User: The target is an LEA type 2 family protein from a Burkholderiales bacterium, possibly just one domain of it. Where does this 69-residue minibinder sit on it?

Target sequence: MGSISRFVYGLACLTALAACAMLPSRFESPKLTLAGISLIEVGLFEQRFNLRLRVQNPNERELPLQALIYEVEINDRPFGSGVARKPVTIPGFGSAVVEVEMVSNLASVLRQLGELDKNGASRLRYRLRGNAVIGPHGSRVPFQQTGEVGIPRFNEEAGSPLY

Starting binder: NDSESLLALIERVFRIYDRIQEVAAEKAEAEEEGDEEEEEELEEEIEELVRIFKKVLWKILSKIFSIAQ

Modelled complex:
């Protein structure tokens, strides 16, 4: 009884391990990039922005996005954040643009403006990070993307190219 | 269409912020002294300064983030 039962359970464990190895364990995290940002509202305590986030699905299976939890840092300091429930299915090997709101507070904004004034910086570094909530069980998949944006110089030529 | 540089706008928004704090301190003194007329006048000045602050801040942030696209 014991030896045969241990052998059967040992074989079952091996098949279970093989089954786990046969699952698509090579799920690749989606890549989220900041495709655009625009200002919605300036209040005394909060500033609201619209973010356009491009979600790229590197997997063959479609990606059922349910929600996003995200933070934006500028020059390594917190700037704004948000949570958005935006159910959208990203095609396999495809992408979609998701529009979400971000909220920043006045202290964060003034801190960033003060850094620009002191340093005379012509570029802003940003970091977009957070979690994508995927599928009916709400699996949390982390994401992070960094980038830079140039700051306009006021005295550039005002030549108007035709479109 | 305002041709002020981004740095000039940033300096301006900080000056307005500082002025708001100064007027708020004057209003607190007027309140402590019981001068209701001065307190009301200072509150109206704060409201105007806040309105200007928001406009300048909108301009700054629109310039910074319109290029991120």
């Amino acid at each position: 009884m014991g030896s045969i039962s241990r052998f059967v359970y040992g074989l079952a464990c091996l098949t279970a391990l093989a089954a786990c190895a046969m699952l698509p364990s090579r799920f690749e995290s989606p890549k989220l990039t900041l495709a655009g940002i625009s200002l919605i509202e300036v209040g005394l305590f909060e500033q609201r922005f619209n973010l356009r986030l491009r979600v790229q699905n590197p997997n063959e299976r479609e990606l059922p996005l349910q929600a996003l939890i995200y933070e934006v840092e500028i020059n390594d300091r917190p700037f704004g954040s948000g949570v958005a429930r935006k159910p959208v299915t990203i095609p396999g090997f495809g992408s979609a643009v998701v529009e979400v709101e971000m909220v920043s507070n006045l202290a964060s904004v003034l801190r960033q403006l003060g850094e620009l004034d002191k340093n005379g910086a012509s570029r802003l570094r940003y970091r977009l990070r957070g979690n994508a909530v995927i599928g009916p069980h709400g699996s949390r998949v982390p994401f992070q993307q960094t980038g830079e944006v140039g700051i306009p110089r006021f005295n550039e030529e005002a030549g108007s190219p035709l479109y | 269409n305002d041709s002020e540089s981004l740095l000039a706008l940033i300096e301006r928004v900080f000056r307005i912020y500082d002025r708001i704090q100064e007027v708020a301190a004057e209003k607190a003194e007027a309140e402590e002294e019981g001068d209701e007329e001065e307190e009301e006048e200072l509150e109206e000045e704060i409201e105007e300064l806040v309105r200007i602050f928001k406009k300048v801040l909108w301009k700054i942030l629109s310039k910074i983030f319109s290029i991120a696209q």

Model: Its two helices cover a largely hydrophobic site. The target contributes strands and a loop from Gly36 to Phe49, a helical stretch from Leu106 to Asp117, and residues from Val149 onward. All structures and binding effects here are computed predictions, not laboratory measurements.

User: Each step mutates the template, the best binder so far. What does Ser3 to Ile do?

Model: It is predicted to be tolerated, with no real gain, so the template stays. Ser3, in the binder's opening loop, touches target Phe154, while Ile finds no steady partner.

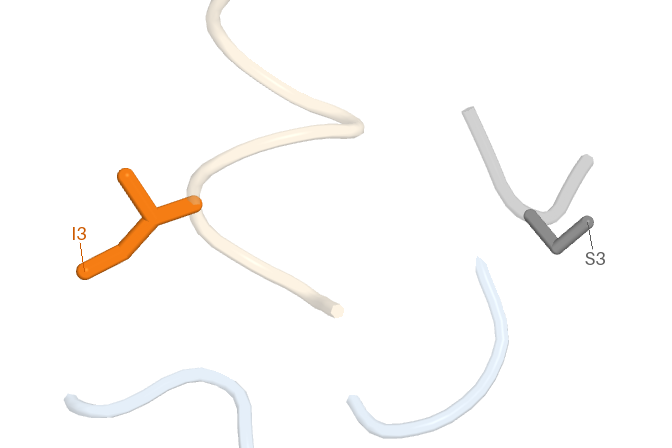
Ser3 to Ile, with the old side chain gray, the new one orange, and no target residue (blue in these close-ups) near enough to draw. Here and below, any dashes link polar atoms that lie close in one sampled model; the text follows the consensus of the predictions, so the two can differ.

User: What about Phe65 to Val, in the second helix?

Model: Predicted binding is stronger, and this becomes the template. Val keeps target Ile37 and Phe49 but gives up Ile74 and Phe79. Since it does better with less reach, the ring may be an awkward fit there.

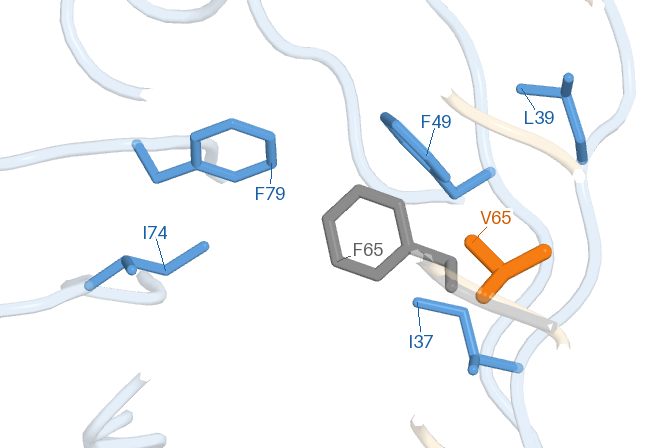
Phe65 to Val beside target Ile37, Phe49, Ile74 and Phe79.

User: And Glu45 to Lys, Leu61 to Trp and Lys63 to Glu together?

Model: The combination is predicted to impair binding and is dropped. Positions 45 and 63 have no steady target contact before or after. Leu61 rests on target Leu39 and Gln47, whereas Trp spreads over Ile37, Ser38, Leu39 and Phe49. The binder shifts, and its Ile10 loses target Leu116 and Asp117. Trp's bulk is a plausible cause, though untested alone.

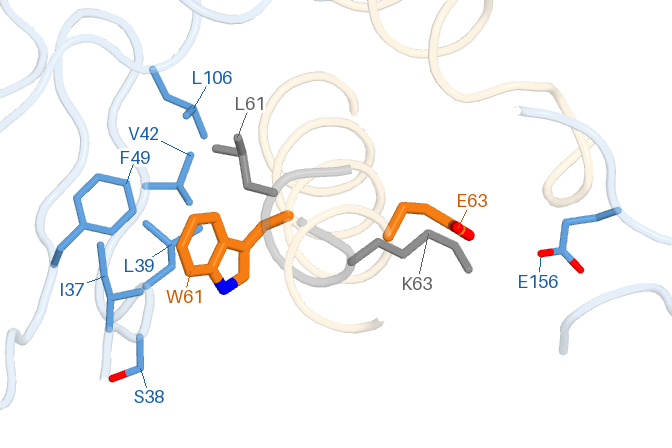
Leu61 to Trp and Lys63 to Glu, with target Ile37, Ser38, Leu39 and Phe49.

User: How does Leu57 to Ile fare?

Model: It is predicted to be severely damaging, so Leu stays. Leu57 lies against target Val42 and Gln47, but with Ile no reliable binding arrangement emerges. Ile branches closer to the backbone, which may not suit this spot.

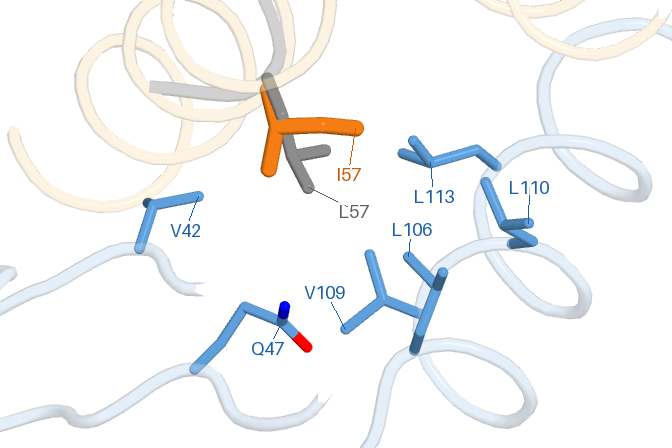
Leu57 to Ile, overlaid on the earlier pose near target Val42 and Gln47.

User: What happens with Val65 to Ile plus Ile67 to Ala?

Model: The pair is predicted to stabilize the complex, and both carry forward. Ile65 adds target Ser38 and Leu39 to Ile37 and Phe49, while Ala67 keeps target Pro152 and releases Ile151. The extra carbon at 65 may cover the strands better, but the two effects cannot be separated.

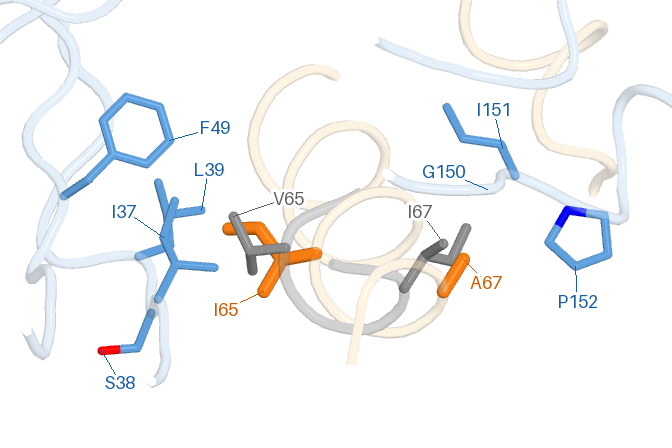
Val65 to Ile and Ile67 to Ala, with target Ile37, Leu39, Phe49 and Pro152.

User: What about Lys54 to Ile?

Model: Predicted binding is much weaker, and the template stands. Lys54, in the second helix, touches target Gly43. The variant cannot be placed with confidence, so no contacts explain the loss.

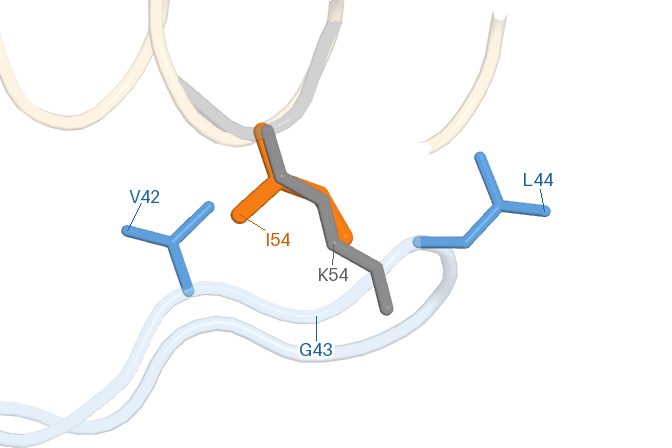
Lys54 to Ile, overlaid on the earlier pose by target Val42, Gly43 and Leu44.

User: And Leu7 to Met with Ala68 to Leu?

Model: Predicted binding is essentially unchanged, so neither is kept. Position 7, in the first helix, trades target Phe154 for Asp117. Leu68 meets target Val149 just as Ala does.

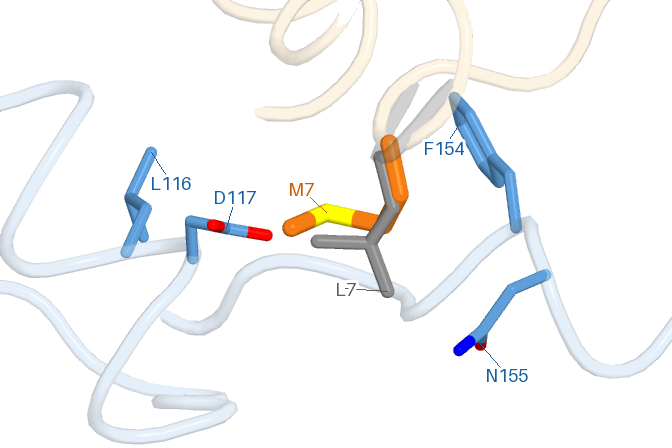
Leu7 to Met near target Asp117 and Phe154.

User: What does Trp58 to Phe do?

Model: This variant is predicted to bind worse and is discarded. Trp58 lies along target Leu39, Ile40, Glu41 and Val42. The smaller ring reaches only Leu39 and Val42, perhaps losing coverage with nothing to compensate.

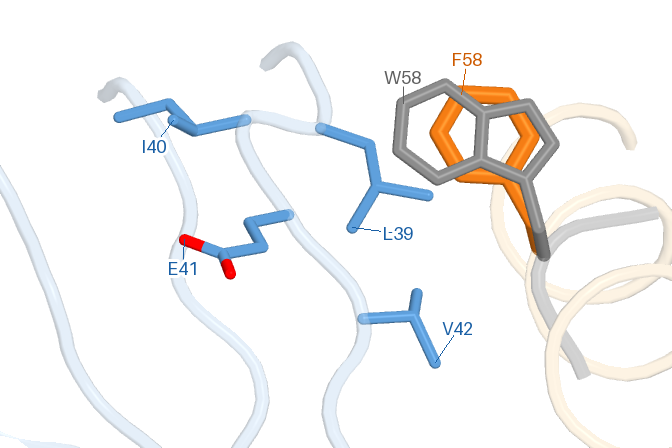
Trp58 to Phe along target Leu39 to Val42.

User: How about Ile60 to Thr?

Model: It is predicted to be advantageous and joins the template. Both side chains touch target Leu113, while binder Leu61 moves from target Phe49 to Val109. The smaller Thr may let the helix settle differently, but the contacts give no clear reason.

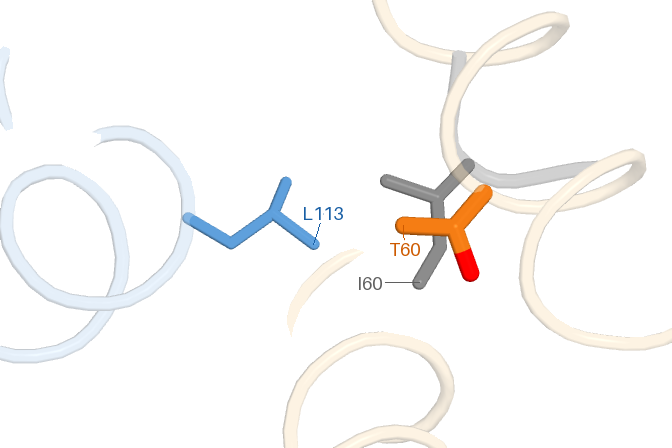
Ile60 to Thr against target Leu113.

User: What does Lys54 to Ile do on this template?

Model: It is again predicted to impair binding severely, and Lys stays. Lys54 still touches target Gly43, and the Ile variant has no dependable pose.

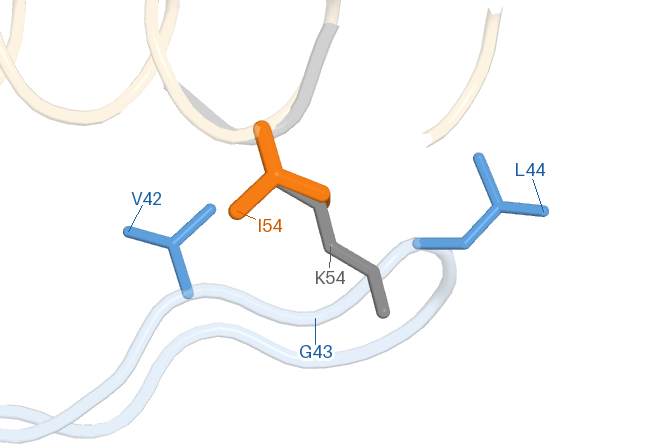
Lys54 to Ile, superimposed on the earlier pose at target Val42, Gly43 and Leu44.

User: What about Glu11 to Arg, Trp58 to Arg and Ala68 to Ile?

Model: Together they are predicted to improve binding, and all enter the template. Glu11, in the first helix, puts a negative charge near target Asp117, and Arg turns that repulsion into a salt bridge. Arg58 keeps only target Leu39 and Val42, as Phe did, and Ile68 stays on target Val149. The charge reversal is an appealing explanation, but this step cannot single it out.

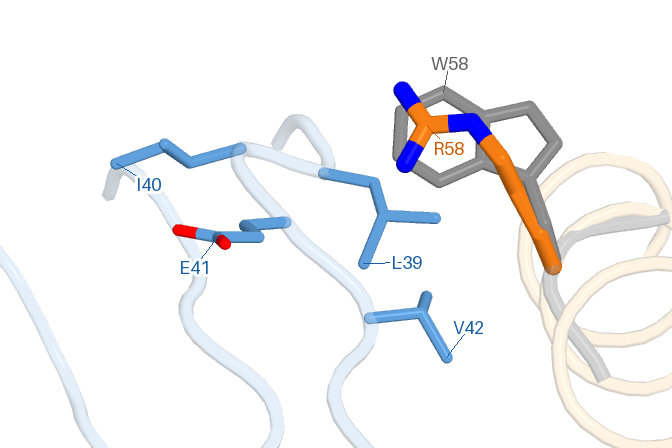
Trp58 to Arg along target Leu39 to Val42.

User: And Arg11 to Tyr with Phe53 to Leu?

Model: They are predicted to destabilize the complex, so both are dropped. Tyr11 loses the salt bridge to target Asp117 and finds no steady replacement. Phe53 rests on target Leu44 and Leu106, which the smaller Leu only grazes. Either loss could be responsible.

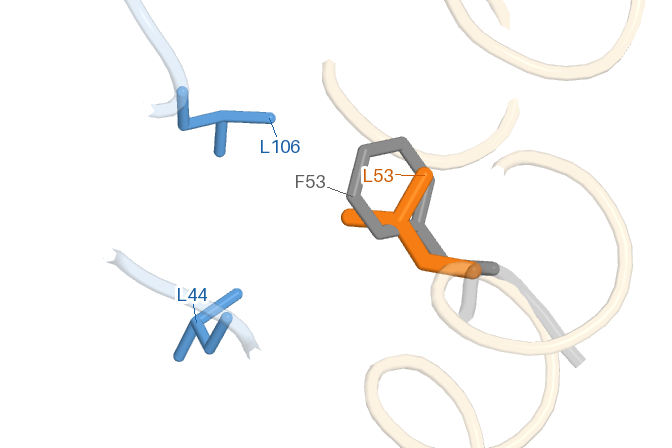
Phe53 to Leu near target Leu44 and Leu106.

User: How does Ala67 to Val fare?

Model: It is predicted to be tolerated without benefit, and Ala stays. Ala67 brushes target Gly150, Ile151 and Pro152. Val sits more firmly on Pro152, which apparently counts for little.

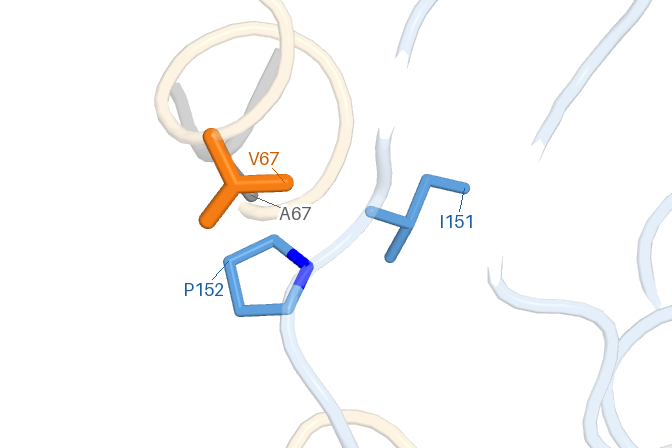
Ala67 to Val beside target Ile151 and Pro152.

User: What about Phe14 to Leu?

Model: Predicted binding is weaker, so Phe remains. From the first helix, its ring covers target Leu110, Leu113 and Gly114, whereas Leu meets Leu110 and Arg111. Binder Thr60 and Leu61 also lose their grip on the target helix. New hydrogen bonds from binder Arg12 and Arg15 to the backbone of the target's tail do not seem to compensate.

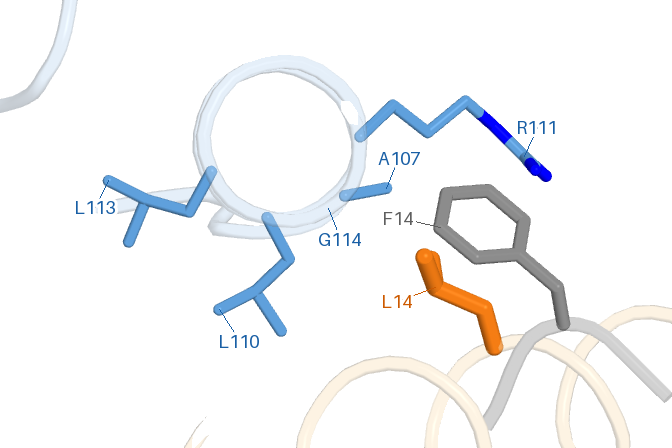
Phe14 to Leu against target Leu110, Arg111, Leu113 and Gly114.

User: What does Lys54 to Ile do on the current template?

Model: Here it is predicted to bind better, and it is kept. Lys touches only target Gly43, while Ile also reaches the hydrophobic Val42 and Leu44, and binder Arg58 lets go of target Leu39. Since the previous attempt, the template has gained Arg11, Arg58 and Ile68. These may hold the binder so that Ile can fit, though the contacts do not establish why the outcome reverses.

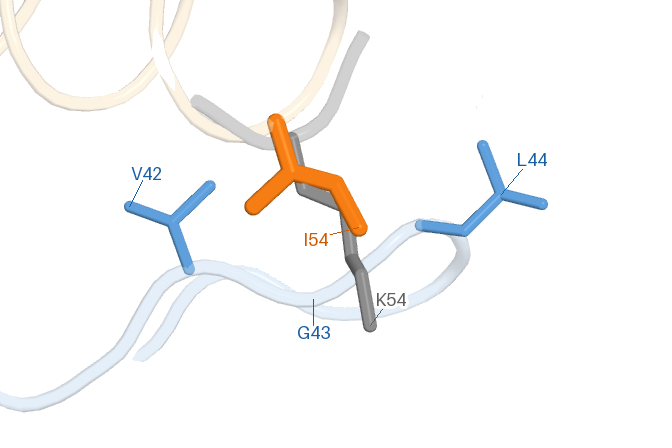
Lys54 to Ile against target Val42, Gly43 and Leu44.

User: And Leu57 to Tyr with Ile68 to Val?

Model: The pair is predicted to be highly damaging and is rejected. Tyr57 keeps target Val42 and Gln47, hydrogen bonds to Gln47, and reaches Leu106 and Val109. However, binder Ile54 loses target Val42, and binder Leu61 loses target Val109. Val68 stays on target Val149. Tyr may crowd out its neighbors, although it is not tested alone.

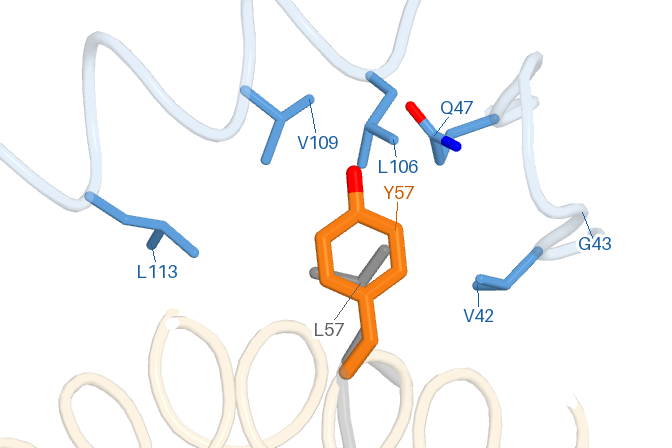
Leu57 to Tyr among target Val42, Gln47, Leu106 and Val109.

User: Which design is best overall?

Model: The template carrying Arg11, Ile54, Arg58, Thr60, Ile65, Ala67 and Ile68. It is predicted to bind far better than the starting binder, with a confidently modelled interface.

Final binder: NDSESLLALIRRVFRIYDRIQEVAAEKAEAEEEGDEEEEEELEEEIEELVRIFIKVLRKTLSKIISAIQ

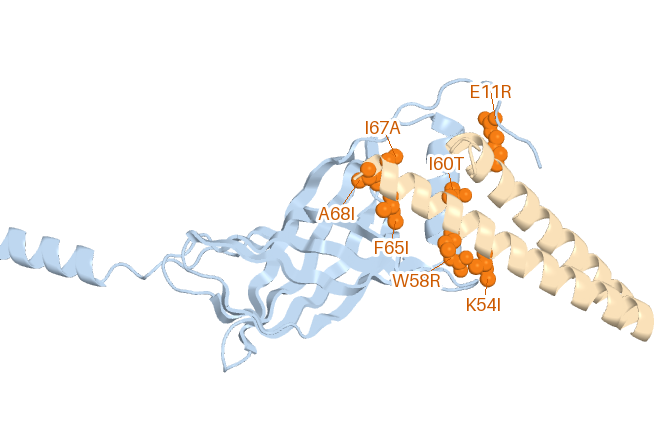
The final complex, with the target pale blue, the binder pale orange, and side chains that differ from the start as orange spheres.

User: What does this target want from a binder?

Model: The predictions favor closely fitted hydrophobic side chains. Binder Ile10, Phe14 and Tyr17 cover the target helix, with Phe preferred over Leu at 14. Binder Phe53 spans target Leu44 and Leu106, while binder Leu57 and Leu61 meet the target strands. Position 65 suits a branched aliphatic residue over target Ile37 and Phe49, and Thr beats Ile at 60. The best design also has Arg11 opposite target Asp117. Ile54 helps only in the background containing Arg11, Arg58 and Ile68, and positions 3, 67 and 68 appear more permissive.

The predictions argue against Ile at 57, Phe at 65, and Phe in place of Trp58. Tyr57, Trp61, Tyr11 and Leu53 are suspect, though each appears only in combination. Broader contact alone does not ensure stronger predicted binding, especially when neighboring residues lose their hold.